# Fitting a helical minibinder to an enterococcal DUF4097 protein

A surface made of β-strands poses an awkward chemical problem for a helical binder. On the DUF4097 domain-containing protein from Enterococcus, the site mixes acidic and small polar side chains with scattered aromatic rings, so a partner has to cover those rings while compensating polar groups for the water they lose. All structures and binding effects described here came from computation rather than experiment.

Target sequence: MVVGGLMAGLSYASGAQTSLTWEGGPRIIEMTRETKDFSSEKIEKIVVRADHQNIVIQRGVNFGVEASYDKTQKPKINLEDHTLDISADGQTPAAMINVTDTRSMLKITIPKTMSLTELVVEGKNNELFLDEFSSKKINLNLANTWTSINEVSGELLTVENQMGSLDLHEFSIDKVKLAASDGSILFNDNEKSIKGEITLQNSSIEFYEYQQQGLAVTLEGDSYINKNYETLTTKTYNQGNKDLKVTGHNSQVNLTSEDDEESPMDDEDYEEVYD

Starting binder, 94 residues: QPDFDERELRNIFRQLLNLNGGNPRVFRLFQRILEEVRRGDVDFDDAMDDLEDAFDGVDFEDDYRERRQGHLLERLERVLRRMYVQQRRRRRRR

Backbone model:
């Protein structure tokens, strides 16, 4: 890595650096940070359209937006009619020398005393982290994006995710409408039985601690249902009040629980199963 | 079903690598675990010990990255456990 070390050394020695860019070659990235406070505003709706962003929407003291971005890719932030509209495009050059995570960050903080009417996030190649806030509606339209939703409350969660993953932890949302294509979904540690619809195409879903969840599962194609690590002979599974309808094609449904730890997998035994 | 689990495992590995800046030591660990999985030869406890060691002491300046890594490792554990249990059950059926 002689080139990388040299470029970093020259930047450091000169004490200042505007840009060192050539076709497909190294460019020194200098992240710019901007913070805007919207605490005096009435914001009911947030719309984010993003590419190559680390997106964090979480509880905070003030209603604020913090962005960290390469100086050539400044986000556009507009507030009109109680709607905060953010566009961020963080495409990274093909060749870069960097010492940290190069993905831009967009962080939105929402006071615990506020609840949104709607959150909309659209885009691709993102990482999305939703944590400890309330919104009546949440609408996610994402591609190649990992999404984690933790301790979020509301009435309706709608997700379309292509080639990505969705993790749902300890959330309190009345109804879900989820669609996954070439991706995966995890329901983890939910105490409340969820209502709605889940549609799977070439995807997998796991319900961890599934016993309290009302389910109606119907799968087609090259699909299977695993219950406590055993593949069922049928492609249908019904449980409880059937409030959550899961349909799928070429997909896998996994139903697991901690109680399965009484499984015969004793640590002392399996060392001897050597090939 | 190995197709779904292996695809998910690779996806989680990719995301953990991205979070860690493409660390070559982490990359080689993931390749080793994938090879063991493909052989039907993975030792769940050893793999999880190696993963915990590889991510022990990783320090992030912000809390959300640390929580993301934790969630990814938890999901990784769930996928590996499923693959391991199914591997063991196939061996026991005779």
């Amino acid at each position: 890595m002689v080139v990388g070390g040299l470029m970093a050394g020259l930047s450091y020695a000169s004490g200042a650096q505007t840009s060192l860019t050539w076709e497909g070659g190294p460019r020194i990235i200098e992240m710019t940070r901007e913070t805007k406070d919207f605490s005096s505003e009435k914001i009911e709706k947030i719309v984010v359209r993003a590419d190559h962003q680390n997106i964090v929407i979480q509880r905070g003291v003030n209603f604020g937006v913090e962005a960290s971005y390469d100086k050539t890719q400044k986000p556009k932030i507009n507030l009109e009619d109680h709607t905060l509209d953010i566009s961020a495009d963080g495409q990274t050059p093909a060749a870069m020398i960097n010492v940290t995570d190069t993905r831009s960050m967009l962080k939105i903080t929402i006071p615990k005393t506020m609840s949104l009417t709607e959150l909309v996030v659209e885009g691709k190649n993102n990482e999305l982290f939703l944590d400890e806030f309330s919104s009546k509606k949440i609408n996610l339209n994402l591609a190649n994006t990992w999404t984690s939703i933790n301790e979020v409350s509301g009435e309706l969660l709608t997700v379309e995710n292509q080639m990505g993953s969705l993790d749902l932890h300890e959330f309190s949302i009345d109804k879900v409408k989820l669609a996954a294509s070439d991706g995966s979904i995890l329901f983890n540690d939910n105490e409340k039985s969820i209502k709605g619809e889940i549609t799977l195409q070439n995807s997998s879903i796991e319900f961890y601690e599934y016993q309290q969840q009302g389910l109606a599962v119907t799968l087609e194609g090259d699909s299977y249902i695993n219950k406590n690590y055993e593949t069922l002979t049928t492609k249908t599974y019904n449980q409880g009040n059937k409030d959550l309808k899961v349909t799928g094609h070429n997909s896998q449904v996994n139903l697991t629980s901690e109680d399965d730890e009484e499984s015969p997998m004793d640590d002392e035994d399996y060392e001897e199963v050597y090939d | 079903q190995p197709d779904f689990d292996e695809r998910e495992l690779r996806n989680i590995f990719r995301q953990l690598l991205n979070l860690n800046g493409g660390n070559p030591r982490v990359f080689r660990l993931f390749q080793r675990i994938l090879e063991e999985v493909r052989r039907g030869d993975v030792d769940f406890d050893d793999a999880m010990d190696d993963l915990e060691d590889a991510f022990d002491g990783v320090d992030f300046e912000d809390d959300y990255r640390e929580r993301r890594q934790g969630h990814l490792l938890e999901r990784l554990e769930r996928v590996l456990r499923r693959m391991y249990v199914q591997q063991r059950r196939r061996r026991r059926r005779r």

The starting binder relied on two helices. In helix 1, Phe4 lay among the target's Asn202 to Ser204, Tyr224 and Asn250 to Gln252. Along helix 4, Arg67, Arg68 and Arg75 paired with the target's Asp131, Glu127 and Asp167 respectively, while Arg78 and Arg82 shared its Glu206.

## 1. Leu72 to Phe, Arg82 to Asn

Changing the binder's Leu72 to Phe and Arg82 to Asn, both in helix 4, put this variant far behind the start in the prediction. Phe72 met the target's Trp146, as leucine had. Asn82 stayed against the target's Tyr229 but lost the Glu206 salt bridge and the Asn254 contact, suggesting that it lacked reach, although the bulkier Phe72 may also have hurt.

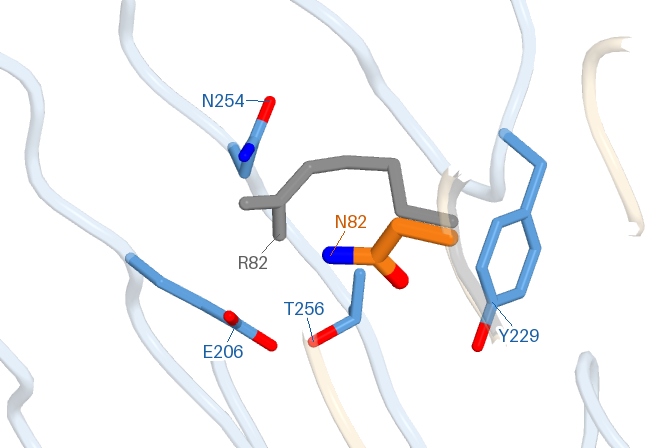
Arg82 to Asn near the target's Glu206, Tyr229 and Asn254, with the old side chain gray, the new one orange and target residues blue. These views use one predicted model apiece and draw its polar contacts as dashes; the discussion ignores those that don't recur across predictions.

## 2. Arg67 to Met, Arg68 to Gln, Arg78 to Thr

With Arg67 to Met, Arg68 to Gln and Arg78 to Thr, the binder came out about level with the start. All three positions gave up their salt bridges, yet still touched the target's Phe129, Trp146 and Glu206 respectively. The binder moved and its Arg65 paired with the target's Glu127, which may have compensated.

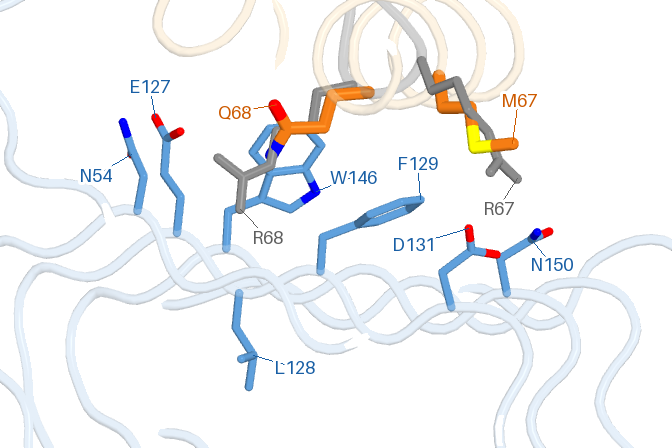
Arg68 to Gln and Arg67 to Met beside the target's Glu127, Phe129, Asp131 and Trp146.

## 3. Arg14 to Tyr, Arg75 to Glu, Arg82 to Leu

A binder combining Arg14 to Tyr, Arg75 to Glu and Arg82 to Leu fell far behind. It could not be placed reliably, so its contacts were unknown. Arg14, in helix 1, had only grazed the target's Asn144. Likelier causes were the loss of Arg82 and repulsion between Glu75 and the target's Asp167.

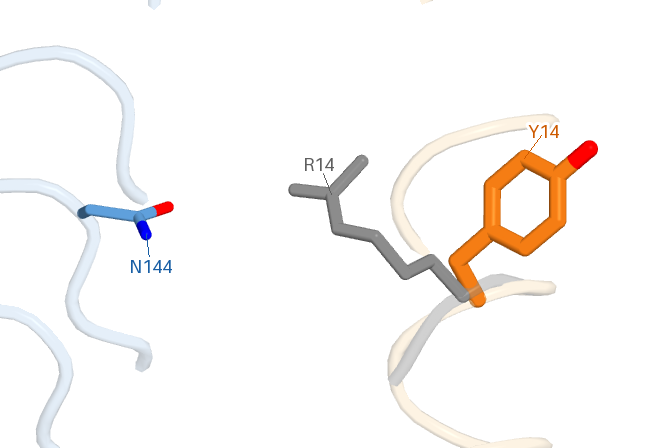
Arg14 to Tyr, overlaid on the earlier design's pose, near the target's Asn144.

## 4. Phe4 to Trp, Arg7 to Tyr, Arg78 to Lys

The prediction placed Phe4 to Trp, Arg7 to Tyr and Arg78 to Lys behind the start. The binder's larger Trp4 hydrogen-bonded to the target's Asn202 backbone but left Tyr224 and Asn250 to Gln252. Elsewhere in the repositioned binder, Tyr7 lost arginine's bond to that backbone, and neither Lys78 nor Arg75 held a salt bridge. Any of these losses could have mattered.

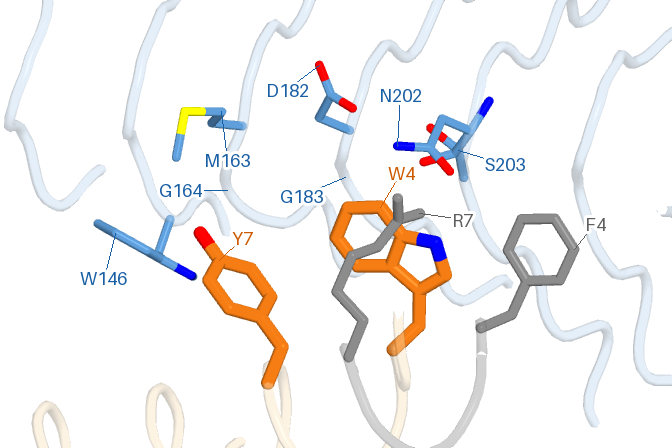
Phe4 to Trp and Arg7 to Tyr with the target's Asp182, Asn202 and Ser203.

## 5. Phe4 to Ser, Arg89 to His

Phe4 to Ser with Arg89 to His left the binder far behind in the prediction. The small serine only brushed the target's Ser204. Late in helix 4, His89 lost arginine's salt bridge to the target's Glu230 and its hydrogen bond to the Tyr229 backbone. The binder shifted, perhaps because two separate patches had loosened together.

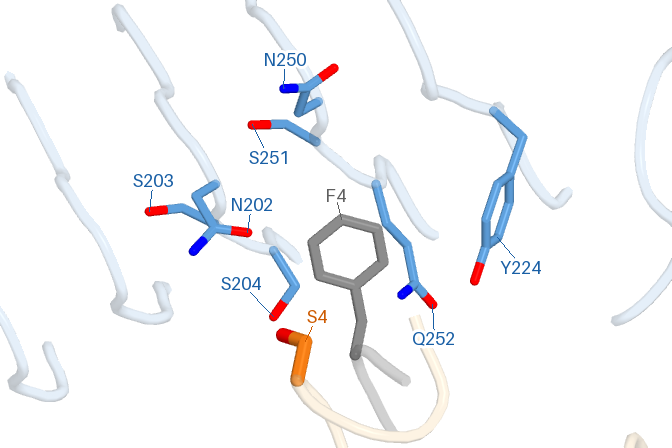
Phe4 to Ser among the target's Asn202, Ser204, Tyr224 and Gln252.

## 6. Phe4 to Tyr, Arg82 to Tyr

Substituting Tyr for both Phe4 and Arg82 in the binder came out far behind. Tyr4 retained only the target's Ser204, possibly because its added hydroxyl fitted poorly. Tyr82 lay against the target's Tyr229 and hydrogen-bonded to Asn226, but no longer reached Glu206 or Asn254.

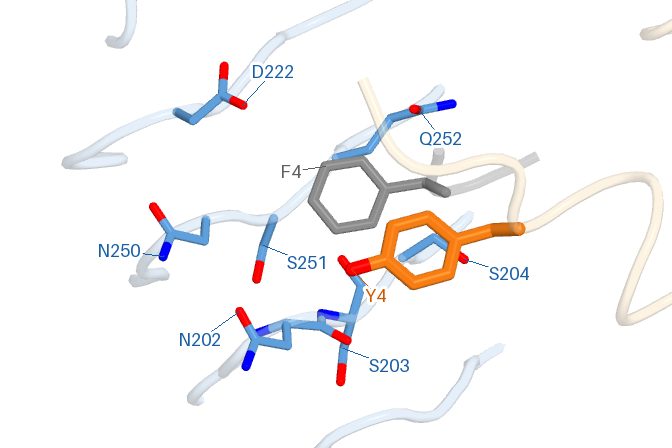
Phe4 to Tyr beside the target's Ser204, Asn250 and Gln252.

## 7. Asp43 to Val, Arg78 to Met, Gln86 to Asn

Together, Asp43 to Val, Arg78 to Met and Gln86 to Asn made little predicted difference. Neither the binder's loop residue Val43 nor its Asn86 in helix 4 held a lasting contact. Met78 lost the salt bridge but lay along the target's Leu186, Glu206 and Tyr208, suggesting that nonpolar contact could stand in for charge there.

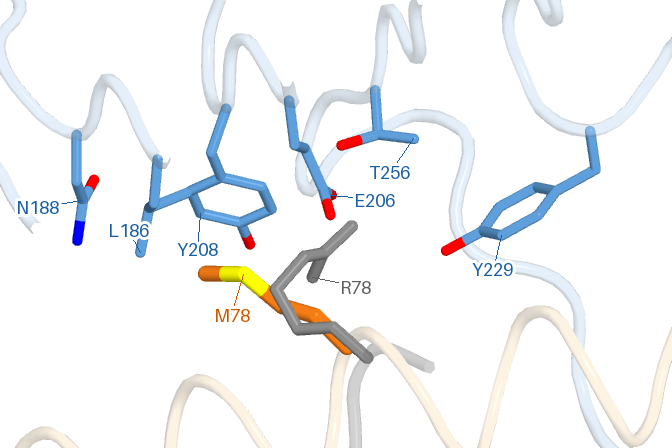
Arg78 to Met with the target's Leu186, Glu206 and Tyr208.

## 8. Phe4 to Met, Arg88 to Phe

The variant carrying Phe4 to Met and Arg88 to Phe finished roughly even with the start, which remained the running best. The binder's Met4 covered less of the target but kept Asn202 to Ser204, perhaps because a flexible nonpolar chain could adapt. In helix 4, Phe88 merely skimmed the target's Pro264, where arginine had made no lasting contact.

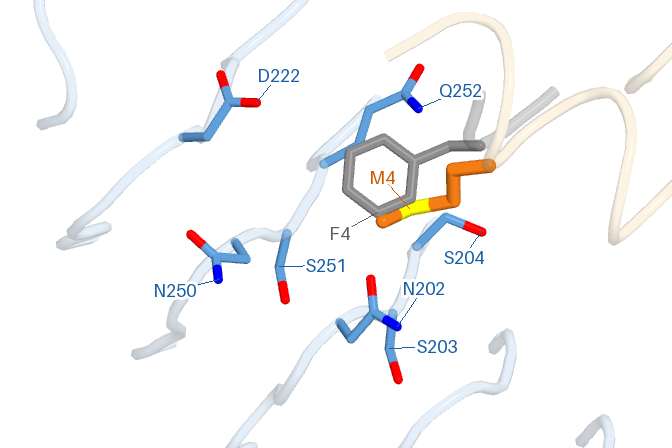
Phe4 to Met near the target's Asn202, Ser203 and Ser204.

## 9. Arg75 to Lys, Met83 to Ile

Arg75 to Lys with Met83 to Ile came out ahead in the prediction, and this binder became the running best. Lys75 preserved the salt bridge to the target's Asp167 and contact with Leu186, while losing a hydrogen bond to Ser184. Position 83, also in helix 4, stayed off the interface. As the binder resettled, its Pro2 backbone bonded to the target's Tyr224 and its Arg67 paired with Glu151, so the benefit may have been indirect.

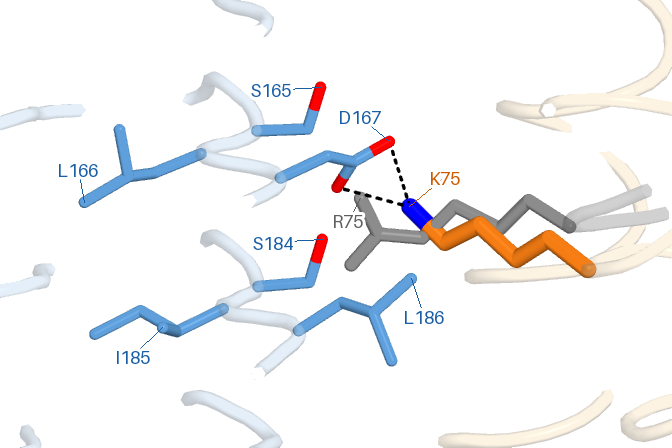
Arg75 to Lys beside the target's Asp167, Ser184 and Leu186.

## 10. Asn18 to Tyr, His71 to Asn

Adding Asn18 to Tyr and His71 to Asn left the prediction essentially unchanged, and neither was kept. In the binder's helix 1, Tyr18 rested against the target's Arg103, Glu127 and Trp146, a patch that asparagine had hardly reached. Asn71 maintained histidine's contact with the target's His169. Broader coverage brought no net gain.

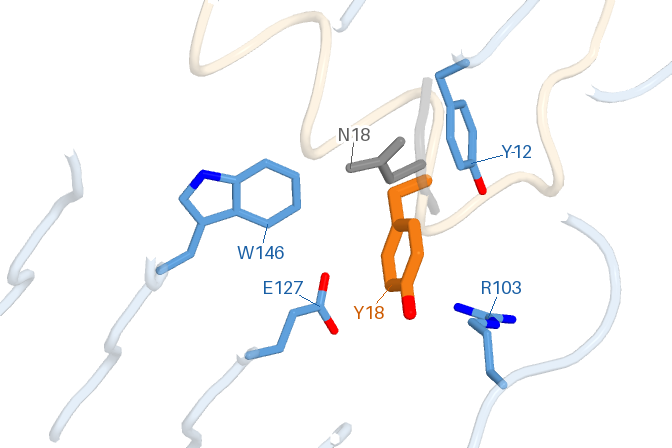
Asn18 to Tyr with the target's Arg103, Glu127 and Trp146.

## 11. Arg14 to Ala, Arg94 to Gln

The binder with Arg14 to Ala and Arg94 to Gln roughly tied with the running best and was set aside. It moved, and position 14 lost contact with the target's Trp146, while terminal residue 94 remained unengaged. Arginine's contact with that ring therefore seemed dispensable.

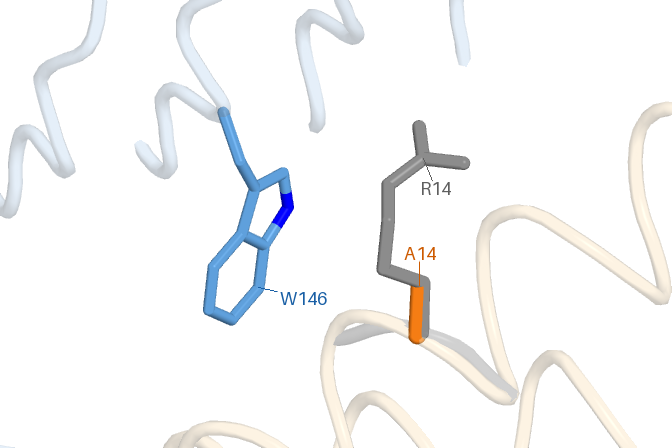
Arg14 to Ala beside the target's Trp146.

## 12. Glu8 to Asp, Arg14 to Ala, Arg88 to Glu

Glu8 to Asp, Arg14 to Ala and Arg88 to Glu moved the binder ahead in the prediction, and all three were carried forward. In helix 1, the shorter Asp8 hydrogen-bonded to the target's Ser204 instead of Ser184, and Ala14 now sat against its Trp146. Glu88 touched the target's Tyr270, where arginine had met Glu268. The binder's Arg82 lost its salt bridge in the rearrangement. Shorter side chains may have let helix 1 settle closer, but Ala14 had brought no gain in variant 11, and no single substitution could be credited.

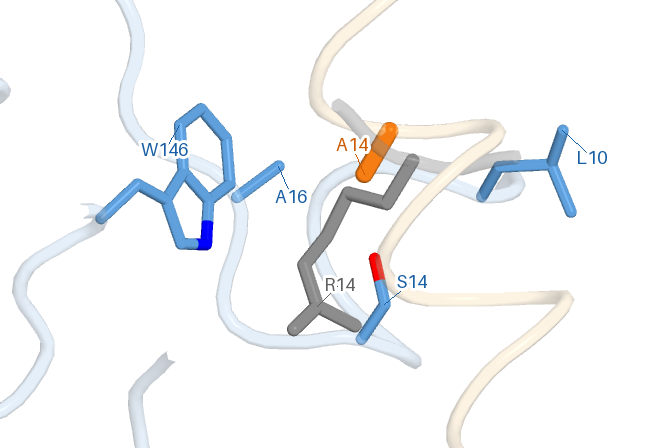
Arg14 to Ala with the target's Leu10, Ala16 and Trp146.

## 13. Ala14 to Gln, His71 to Tyr, Arg78 to Ser

With Ala14 to Gln, His71 to Tyr and Arg78 to Ser, the variant dropped behind the new running best. The binder's Gln14 and Asn18 both lost the target's Trp146. Tyr71 reached the target's Phe129 but gave up histidine's hydrogen bond to Asn150, and Ser78 exchanged a salt bridge for hydrogen bonds to the target's Glu206 and Tyr208. The contacts did not single out a cause.

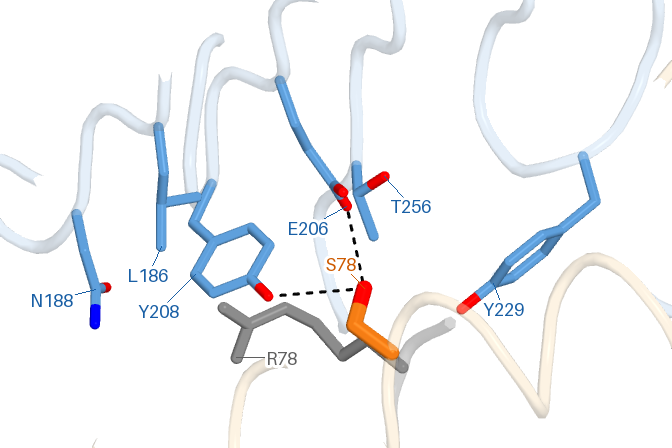
Arg78 to Ser near the target's Glu206 and Tyr208.

## 14. Phe4 to Gln, Arg82 to Leu

Pairing Phe4 to Gln with Arg82 to Leu sent the binder far behind in the prediction. No trustworthy arrangement of the complex emerged. The substitutions had removed both the ring beside the target's Tyr224 and the long side chain spanning its Tyr229 and Asn254.

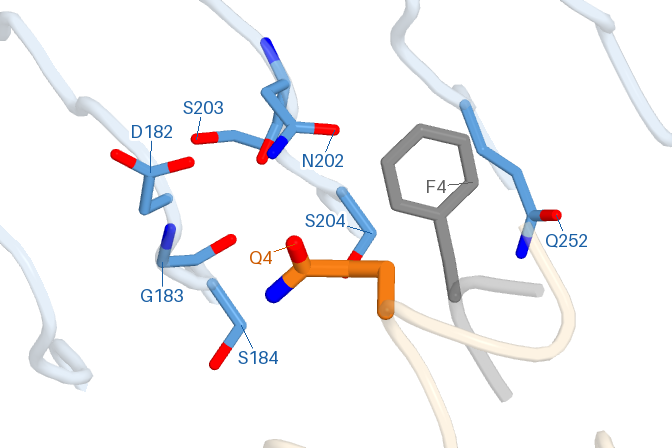
Phe4 to Gln with the target's Asn202, Ser204 and Gln252.

## 15. Phe4 to Gln, Asn18 to Tyr

Phe4 to Gln with Asn18 to Tyr came out about level, leaving the running best in place. The binder's Gln4 replaced ring contacts with hydrogen bonds to the target's Asn202, Gln252 and Asn250 backbone. Tyr18 hydrogen-bonded to the target's Arg103 rather than Glu127. This pointed to Leu82 as the trouble in variant 14, although Tyr18 might have masked a cost of Gln4.

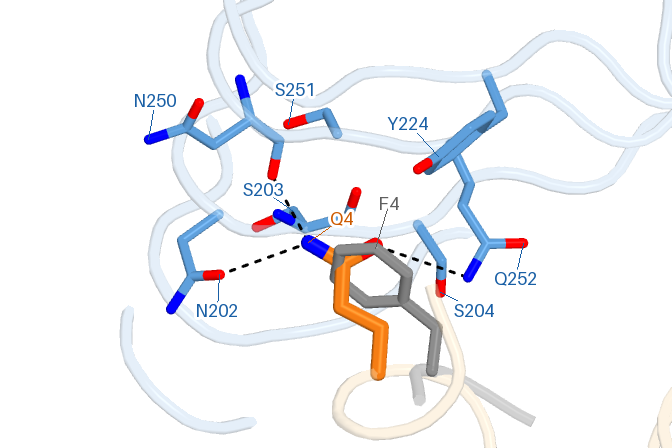
Phe4 to Gln among the target's Asn202, Asn250 and Gln252.

## What the target wants

Variant 12 was the overall best, far ahead of the start in the prediction and with a confidently modelled interface. It carried Glu8 to Asp, Arg14 to Ala, Arg75 to Lys, Met83 to Ile and Arg88 to Glu.

Final binder: QPDFDERDLRNIFAQLLNLNGGNPRVFRLFQRILEEVRRGDVDFDDAMDDLEDAFDGVDFEDDYRERRQGHLLEKLERVLRRIYVQQERRRRRR

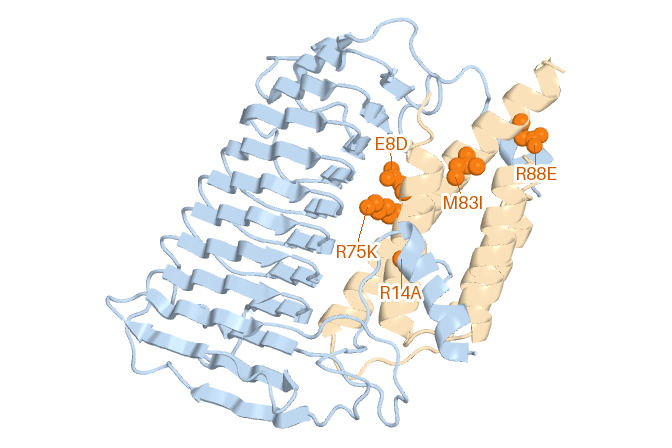
The final complex, with the target pale blue, the binder pale orange and side chains that differ from the start as orange spheres.

The predictions favored a helix 4 that offered positive charge to the target's acidic strands, including Lys75 opposite its Asp167. They also favored keeping the binder's Arg82 against the target's Tyr229 and Asn254, apparently for reach or shape, since the best design lacked that salt bridge. Charge at binder positions 67, 68 and 78 was more negotiable.

In helix 1, position 4 suited Phe, with flexible Met or hydrogen-bonding Gln tolerated. The short Asp8 and Ala14 were favored in combination with Glu88.

The choices to avoid, on these predictions, were Ser, Tyr or Trp at binder position 4, an acid at 75 and, most consistently, any replacement of Arg82. Each was tested only alongside other substitutions, so each warning remains an inference.